# Refining a nanobody against a bacterial aldolase

A glutamate on a strand of 2,4-dihydroxyhept-2-ene-1,7-dioic acid aldolase from Chitinibacteraceae meets three residues of our starting nanobody, through a salt bridge, a hydrogen bond and packing. Around it, the site spans strands, a loop and a helix face. All structures and binding effects here are predicted from modelled interfaces, not measured.

Target sequence: MPAAHATVMTPDGARFLFKLCKHFAKKIPVEFDERHGRAAFAFGHCTLTATDESLRFDCVSDSDEALARLQSVVVDHLALMTRANPLPVAWIAGA

Starting nanobody: EVQLVESGGGLVQPGGSLRLSCAASGFNVEYIILSWVRQAPGKGLEWIGRIKLMGEINYNPSLESLVTISRDNSKNTLYLQMNSLRAEDTATYYCARDRLEPSGSPFVYVPDVWGQGTTVTVSS

Predicted complex (target, then binder):
């Protein structure tokens, strides 16, 4: 299955994880705690992992098109909360 | 340091009710996943239920009609209300913080902080 991951360097990883997961949980199934989350979209899933210095996203989808859509959802939502201090997201193909 | 302290146990007659408390420190209860677990004398651990960050509560189906879990964020406390108590409900009751295991699917809950327990005895 198509997959990609990215790690964003930030001291605010747990805060961003919480905000993202709480937002997604309003519309889709999400399981999360302060350090880990999994959002189950209809077209794939995203696992979030926070450390004191980073936030990692692991995306898996049924097709390349679905993966690109999932990556865009992640990037767009992170951008909304980091407008003042943008955090670049660099995707690496594979699990 | 995360600490969980249970209270409210004691002796109760069959058919009675009891509310247990789990006071948390070092964490806000609204940001952690919490479970109630019990252990009857000479038996293994029995999971009672879990409250998740968004307030969703999952119960052990065999106990769901007998218990109610609630959370008071202003008091940083988790509660277990037990009704229609029977002798087989005699146990030590624990609260625990669960963390999400990072591997695979489905997600697995793993308790990583336990309280000391509070003992409930149901006896005539």
């Amino acid at each position: 299955m198509p997959a990609a991951h990215a790690t964003v360097m930030t001291p605010d990883g747990a805060r961003f994880l919480f905000k993202l997961c709480k937002h997604f949980a309003k519309k889709i199934p999400v399981e999360f705690d302060e350090r880990h989350g999994r959002a189950a979209f209809a077209f794939g899933h995203c696992t979030l992992t926070a450390t004191d210095e980073s936030l990692r996203f692991d995306c898996v989808s049924d097709s390349d098109e679905a993966l690109a859509r999932l990556q865009s959802v992640v990037v767009d939502h992170l951008a909304l909360m980091t407008r003042a201090n943008p955090l670049p997201v660099a995707w690496i193909a594979g699990a | 340091e995360v600490q969980l302290v249970e209270s409210g146990g004691g002796l109760v007659q069959p058919g009675g009710s009891l509310r247990l408390s789990c006071a948390a420190s070092g964490f806000n209860v609204e940001y952690i996943i919490l479970s109630w677990v019990r252990q009857a004398p000479g038996k293994g651990l029995e999971w009672i239920g879990r409250i998740k960050l968004m307030g969703e509560i999952n119960y052990n189906p065999s106990l769901e009609s007998l218990v109610t879990i609630s959370r008071d964020n202003s008091k940083n406390t988790l509660y277990l209300q037990m009704n229609s108590l029977r002798a087989e409900d005699t146990a030590t009751y624990y609260c625990a913080r669960d963390r999400l295991e990072p591997s695979g699917s489905p997600f697995v809950y793993v308790p990583d902080v336990w309280g000391q327990g509070t003992t409930v005895t149901v006896s005539s």

Numbering is sequential along each chain. Each candidate changes the baseline, the best binder so far.

## Candidate 1

With arginine in place of Asn28 and leucine in place of Met54, the predicted interface is more stable. Position 28 makes no steady contact either way. In CDR2, Leu54 keeps target Lys22 and Phe32 but gives up Ala25, so its less flexible side chain may suit this patch. Both changes enter the baseline.

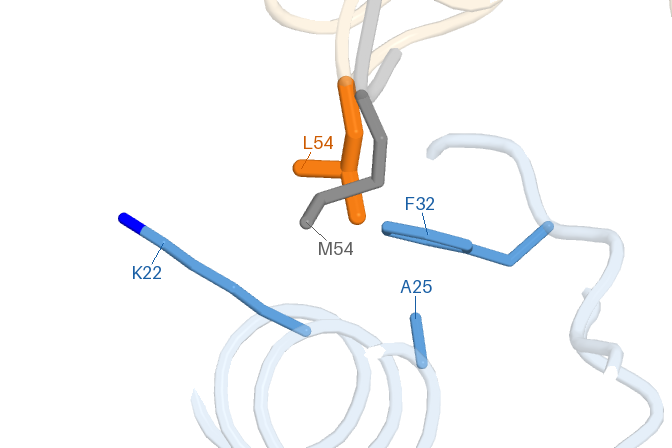
Leucine (orange) in place of Met54 (gray), with target Lys22, Ala25 and Phe32 (blue). Each close-up shows one of several predicted models, with close polar atoms joined by dashes; the description keeps to bonds found in a majority of the models.

## Candidate 2

Tyrosine in place of Arg99, with methionine in place of Phe107, pushes predicted binding downward. Position 99 only grazes the target. In CDR3, Phe107 rests against target His36, Gly37, Arg38 and Thr47, whereas methionine keeps just His36 and Arg38. A flat ring probably covers this surface better.

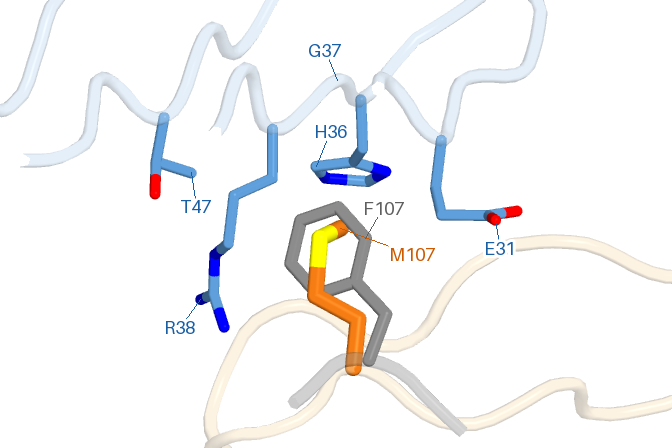
Methionine in place of Phe107, near target His36, Gly37, Arg38 and Thr47.

## Candidate 3

According to the structural model, aspartate in place of Glu30 and phenylalanine in place of Tyr109 sharply decrease binding. No reliable pose emerges. Glu30 only brushes target Phe18 in the baseline, while Tyr109 hydrogen-bonds to target Glu31, making the missing hydroxyl the likelier cause.

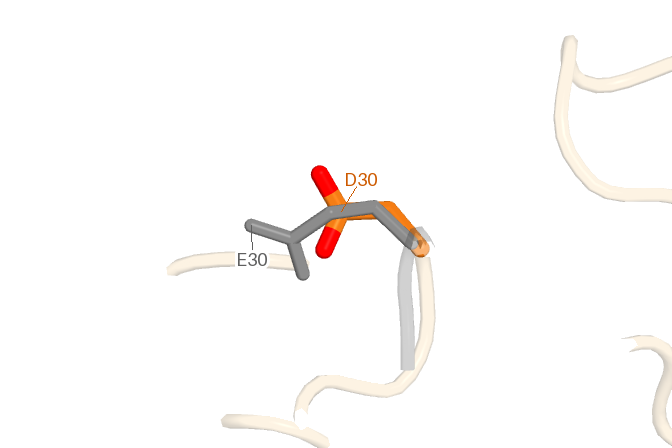
Aspartate in place of Glu30, overlaid on the baseline pose.

## Candidate 4

The modelled interface is far less stable with tyrosine in place of Leu54 and valine in place of Tyr109. Again, the binder cannot be placed with confidence. Valine cannot supply the hydrogen bond to target Glu31, and Tyr54 may crowd target Lys22 and Phe32.

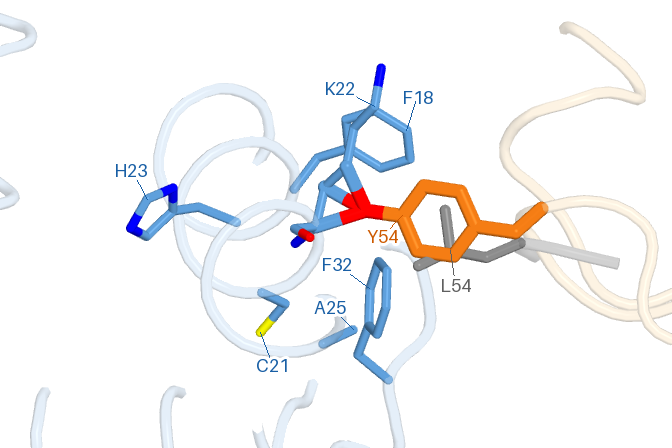
Tyrosine in place of Leu54, near target Phe18, Lys22, Ala25 and Phe32.

## Candidate 5

Glycine in place of Pro106 pushes predicted binding upward. Proline has no lasting contact, and glycine merely skims target Arg38. However, the binder's Ser105 gains a backbone hydrogen bond to that arginine, its Phe107 trades target Thr47 for Glu31, and its Glu56 no longer sits near that like-charged glutamate. Added flexibility probably lets CDR3 settle differently. Gly106 joins the baseline.

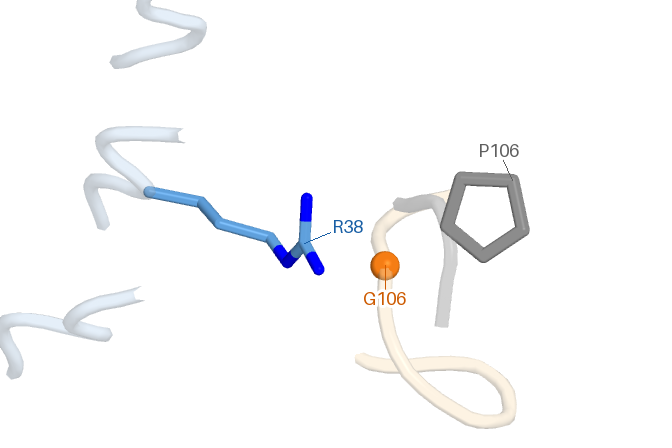
Glycine in place of Pro106, beside target Arg38.

## Candidate 6

In the model, histidine in place of Lys52 and lysine in place of Arg99 greatly decrease binding. Position 99 still grazes target Asp33, but His52 loses lysine's packing and salt bridge with target Glu31, and the binder's Ile33 leaves Asp33. Histidine, shorter and mostly neutral, is presumably a poor partner for the glutamate.

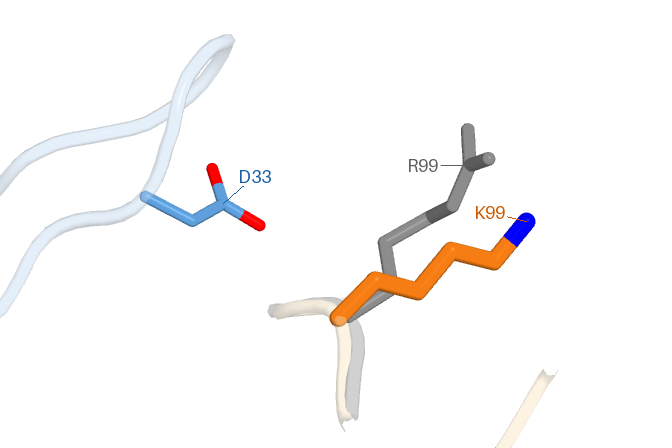
Lysine in place of Arg99, beside target Asp33.

## Candidate 7

The computed interface is more stable with phenylalanine in place of Val29 and valine in place of Leu53. Neither residue at 29 holds a target contact. Val53 keeps target Phe18 and Phe32 while releasing Asp33. Meanwhile, the binder's Tyr31 gains packing on target Ala14 and Glu34, plus a backbone-to-backbone hydrogen bond with the latter, suggesting that CDR1 seats better. Both changes are kept.

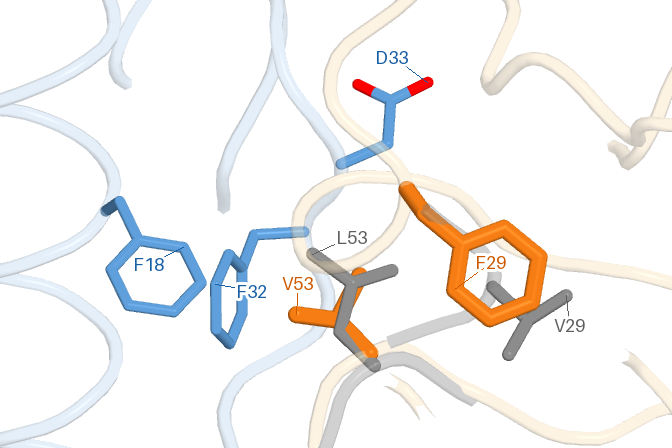
Valine in place of Leu53 and phenylalanine in place of Val29, with target Phe18, Phe32 and Asp33.

## Candidate 8

Glutamate in place of Tyr31, with tyrosine in place of Ile33, drives predicted binding steeply downward. The new glutamate keeps target Phe18 but loses Ala14 and Glu34, whose charge may repel it. Tyr33 exchanges target Asp33 for packing on Phe32 and a hydrogen bond to its backbone, which does not rescue the pair.

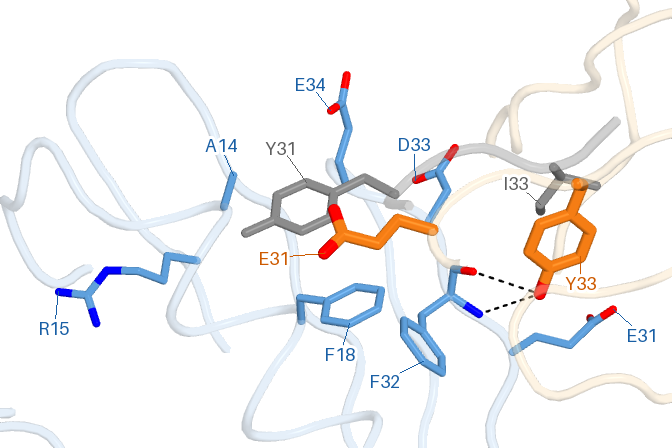
Glutamate in place of Tyr31 and tyrosine in place of Ile33, with target Ala14, Phe18, Phe32, Asp33 and Glu34.

## Candidate 9

According to the model, methionine in place of Arg28 and phenylalanine in place of Tyr31 decrease binding. Met28 loses a glancing contact with target Glu34. Phe31 retains packing on target Phe18 and Glu34, but loses Ala14 and the backbone hydrogen bond. Tyrosine's hydroxyl may therefore help position the loop indirectly.

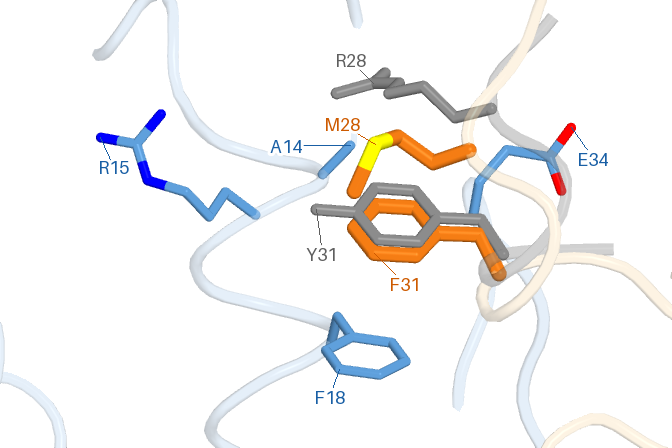
Phenylalanine in place of Tyr31 and methionine in place of Arg28, with target Ala14, Phe18 and Glu34.

## Candidate 10

With serine in place of Ile32 and threonine in place of Ile57, the predicted interface is more stable. Neither position steadily touches the target before or after, so contacts do not explain the gain. Both changes carry forward.

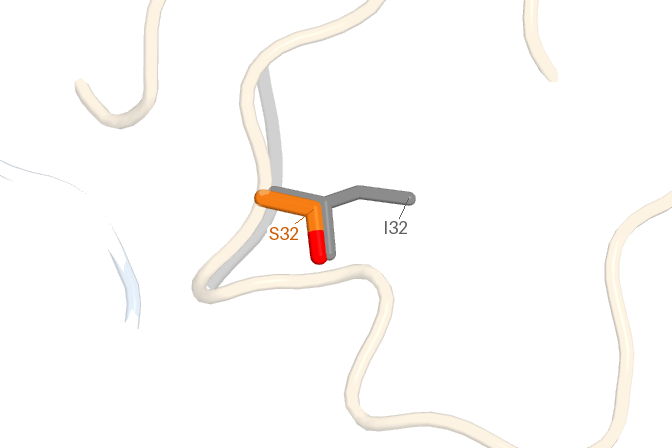
Serine in place of the binder's Ile32.

## Candidate 11

Tryptophan in place of Glu30 and glutamate in place of Arg99 push expected binding far downward. The model finds no dependable pose. Arg99 lies at the edge of target Asp33 in the baseline, so reversing its charge could introduce repulsion, though the bulky tryptophan may contribute.

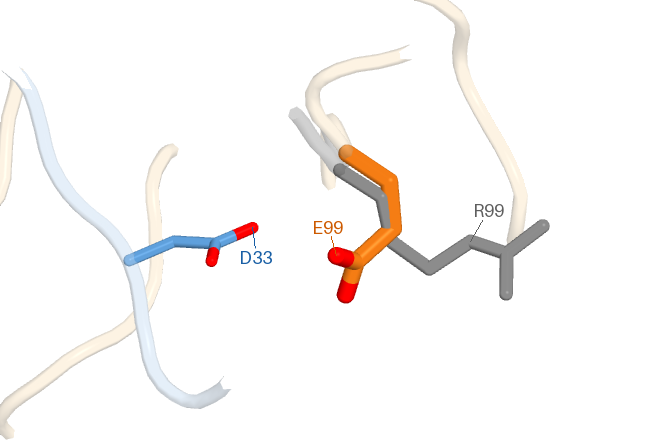
Glutamate in place of Arg99, overlaid on the baseline pose near target Asp33.

## Candidate 12

The model indicates that arginine in place of Tyr31 and leucine in place of Val53 decrease binding. Arg31 forms a salt bridge with target Glu34 but loses the backbone bond there and the packing on Ala14. Leu53 regains target Asp33. The fit of CDR1 seems to matter more than an added charge pair.

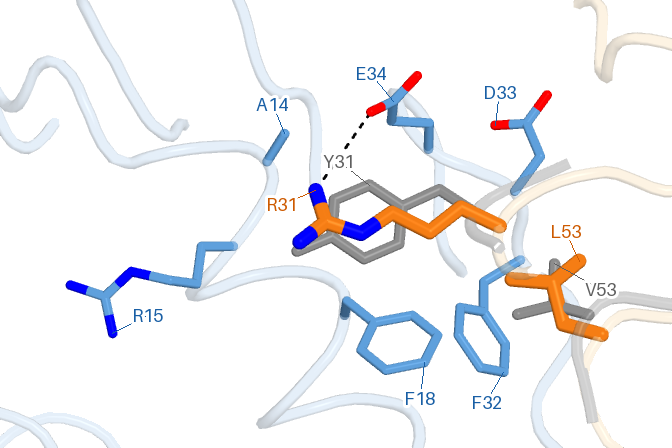
Arginine in place of Tyr31 and leucine in place of Val53, with target Ala14, Phe18, Asp33 and Glu34.

## Candidate 13

The modelled interface is less stable with tryptophan in place of Glu30 and tyrosine in place of Leu100. Position 30 still only brushes target Phe18. Tyr100 adds packing on target His36, Gly37 and Arg38, apparently at its neighbours' expense: Ser105 loses its hydrogen bond, and Phe107 shifts from target Glu31 and Gly37 to Thr47.

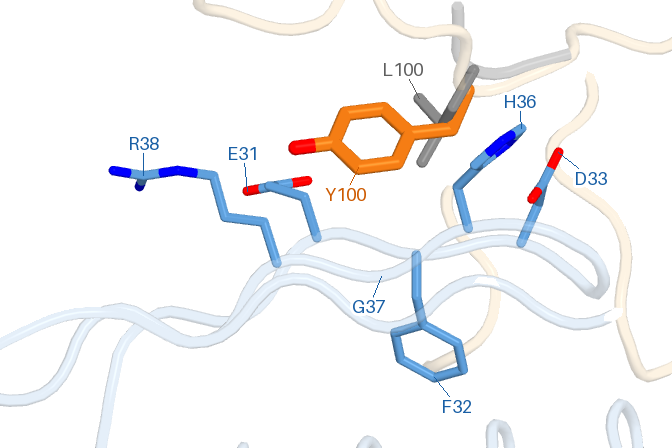
Tyrosine in place of Leu100, with target Glu31, Phe32, Asp33, His36, Gly37 and Arg38.

## Candidate 14

Glutamine in place of Phe107 sends predicted binding sharply downward. Of the ring's contacts with target Glu31, His36, Gly37 and Arg38, only the last survives, and the binder's Pro102 also loses His36. This lone change shows how much the modelled interface depends on Phe107.

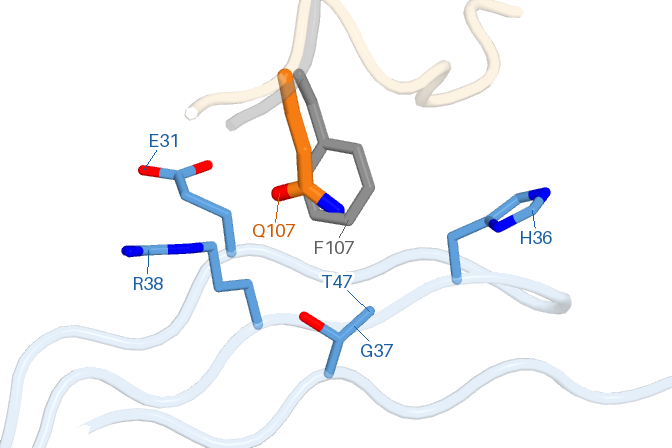
Glutamine in place of Phe107, with target Glu31, His36, Gly37 and Arg38.

## Candidate 15

According to the structural model, aspartate in place of Ser105 leaves binding essentially unaffected. The hydrogen bond to target Arg38 persists, probably because a backbone bond asks little of this side chain. The baseline keeps serine.

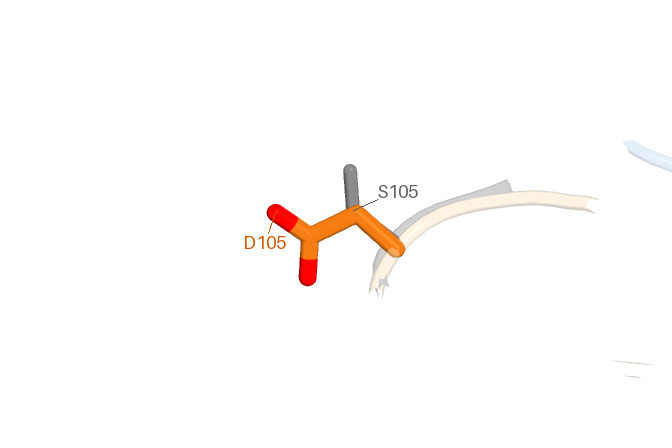
Aspartate in place of the binder's Ser105.

## Candidate 16

With isoleucine in place of Leu100 and tyrosine in place of Phe107, the computed interface is less stable. Ile100 packs against target His36 but loses the backbone bond to it. Tyr107 hydrogen-bonds to the backbone of target Gly37, yet packs only against Arg38, and the binder's Pro102 leaves His36. Even conservative changes appear to unsettle this loop.

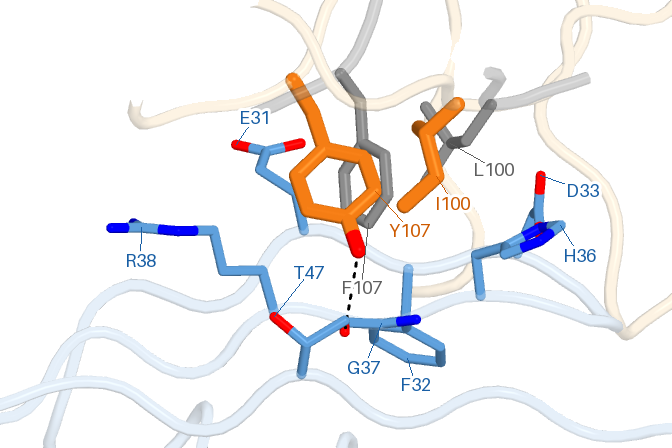
Isoleucine in place of Leu100 and tyrosine in place of Phe107, with target Glu31, His36, Gly37 and Arg38.

## Candidate 17

Tryptophan in place of Leu54, with tyrosine in place of Leu100, pushes predicted binding far downward. Trp54 keeps target Lys22 but swaps Phe32 for Lys26. Tyr100 again comes with the loss of the Ser105 bond and a shifted Phe107. Both rings may be too large for their positions.

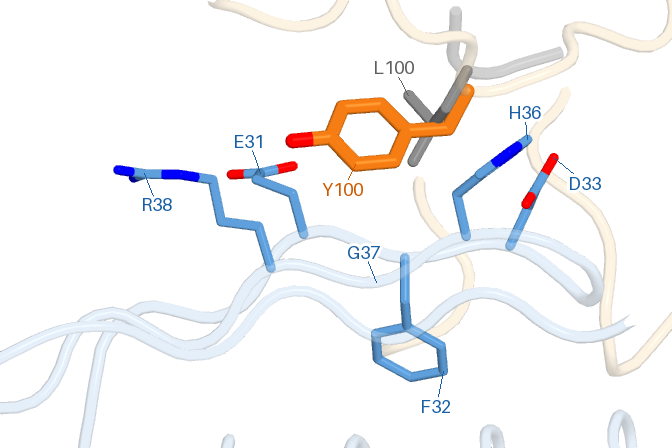
Tyrosine in place of Leu100, near target Glu31, Phe32, Asp33, His36 and Gly37.

## The resulting design

Candidate 10 is the best overall, with predicted binding far better than the start's and a confidently modelled interface. It carries Arg28, Phe29, Ser32, Val53, Leu54, Thr57 and Gly106.

Final sequence: EVQLVESGGGLVQPGGSLRLSCAASGFRFEYSILSWVRQAPGKGLEWIGRIKVLGETNYNPSLESLVTISRDNSKNTLYLQMNSLRAEDTATYYCARDRLEPSGSGFVYVPDVWGQGTTVTVSS

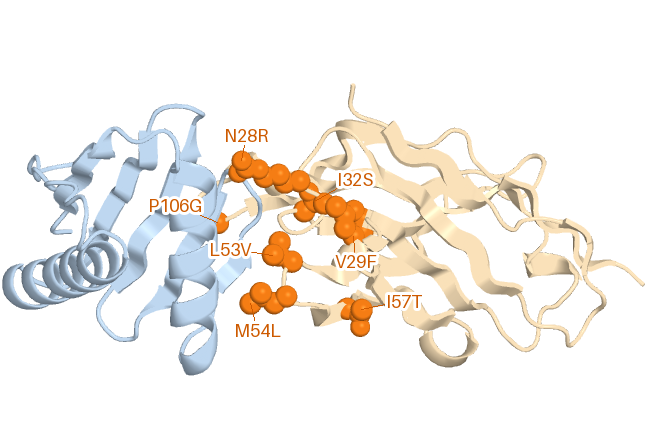
The final complex, with the target pale blue, the binder pale orange and changed side chains as orange spheres.

## What this target wants

In CDR3, the predictions favor leucine at 100 along target Glu31 to Asp33, flexible glycine at 106, and a nonpolar ring at 107 across target Glu31 and His36 to Arg38. Pro102 packs alongside, and position 105 accepts serine or aspartate. Target Glu31 appears to want tyrosine's hydroxyl at 109 and lysine over histidine at 52, although that salt bridge is not among the final design's steady contacts.

In CDR1 and CDR2, they favor tyrosine at 31 against target Ala14, Phe18 and Glu34, with modest aliphatic side chains at 33, 53 and 54 covering target Asp33, Phe18, Phe32 and Lys22.

Most of these preferences rest on paired changes and remain inferences. With that caution, the predictions argue against large rings at 54 or 100, negative charge at 31 or 99, polar replacements at 107, and any new contact that costs an existing backbone hydrogen bond.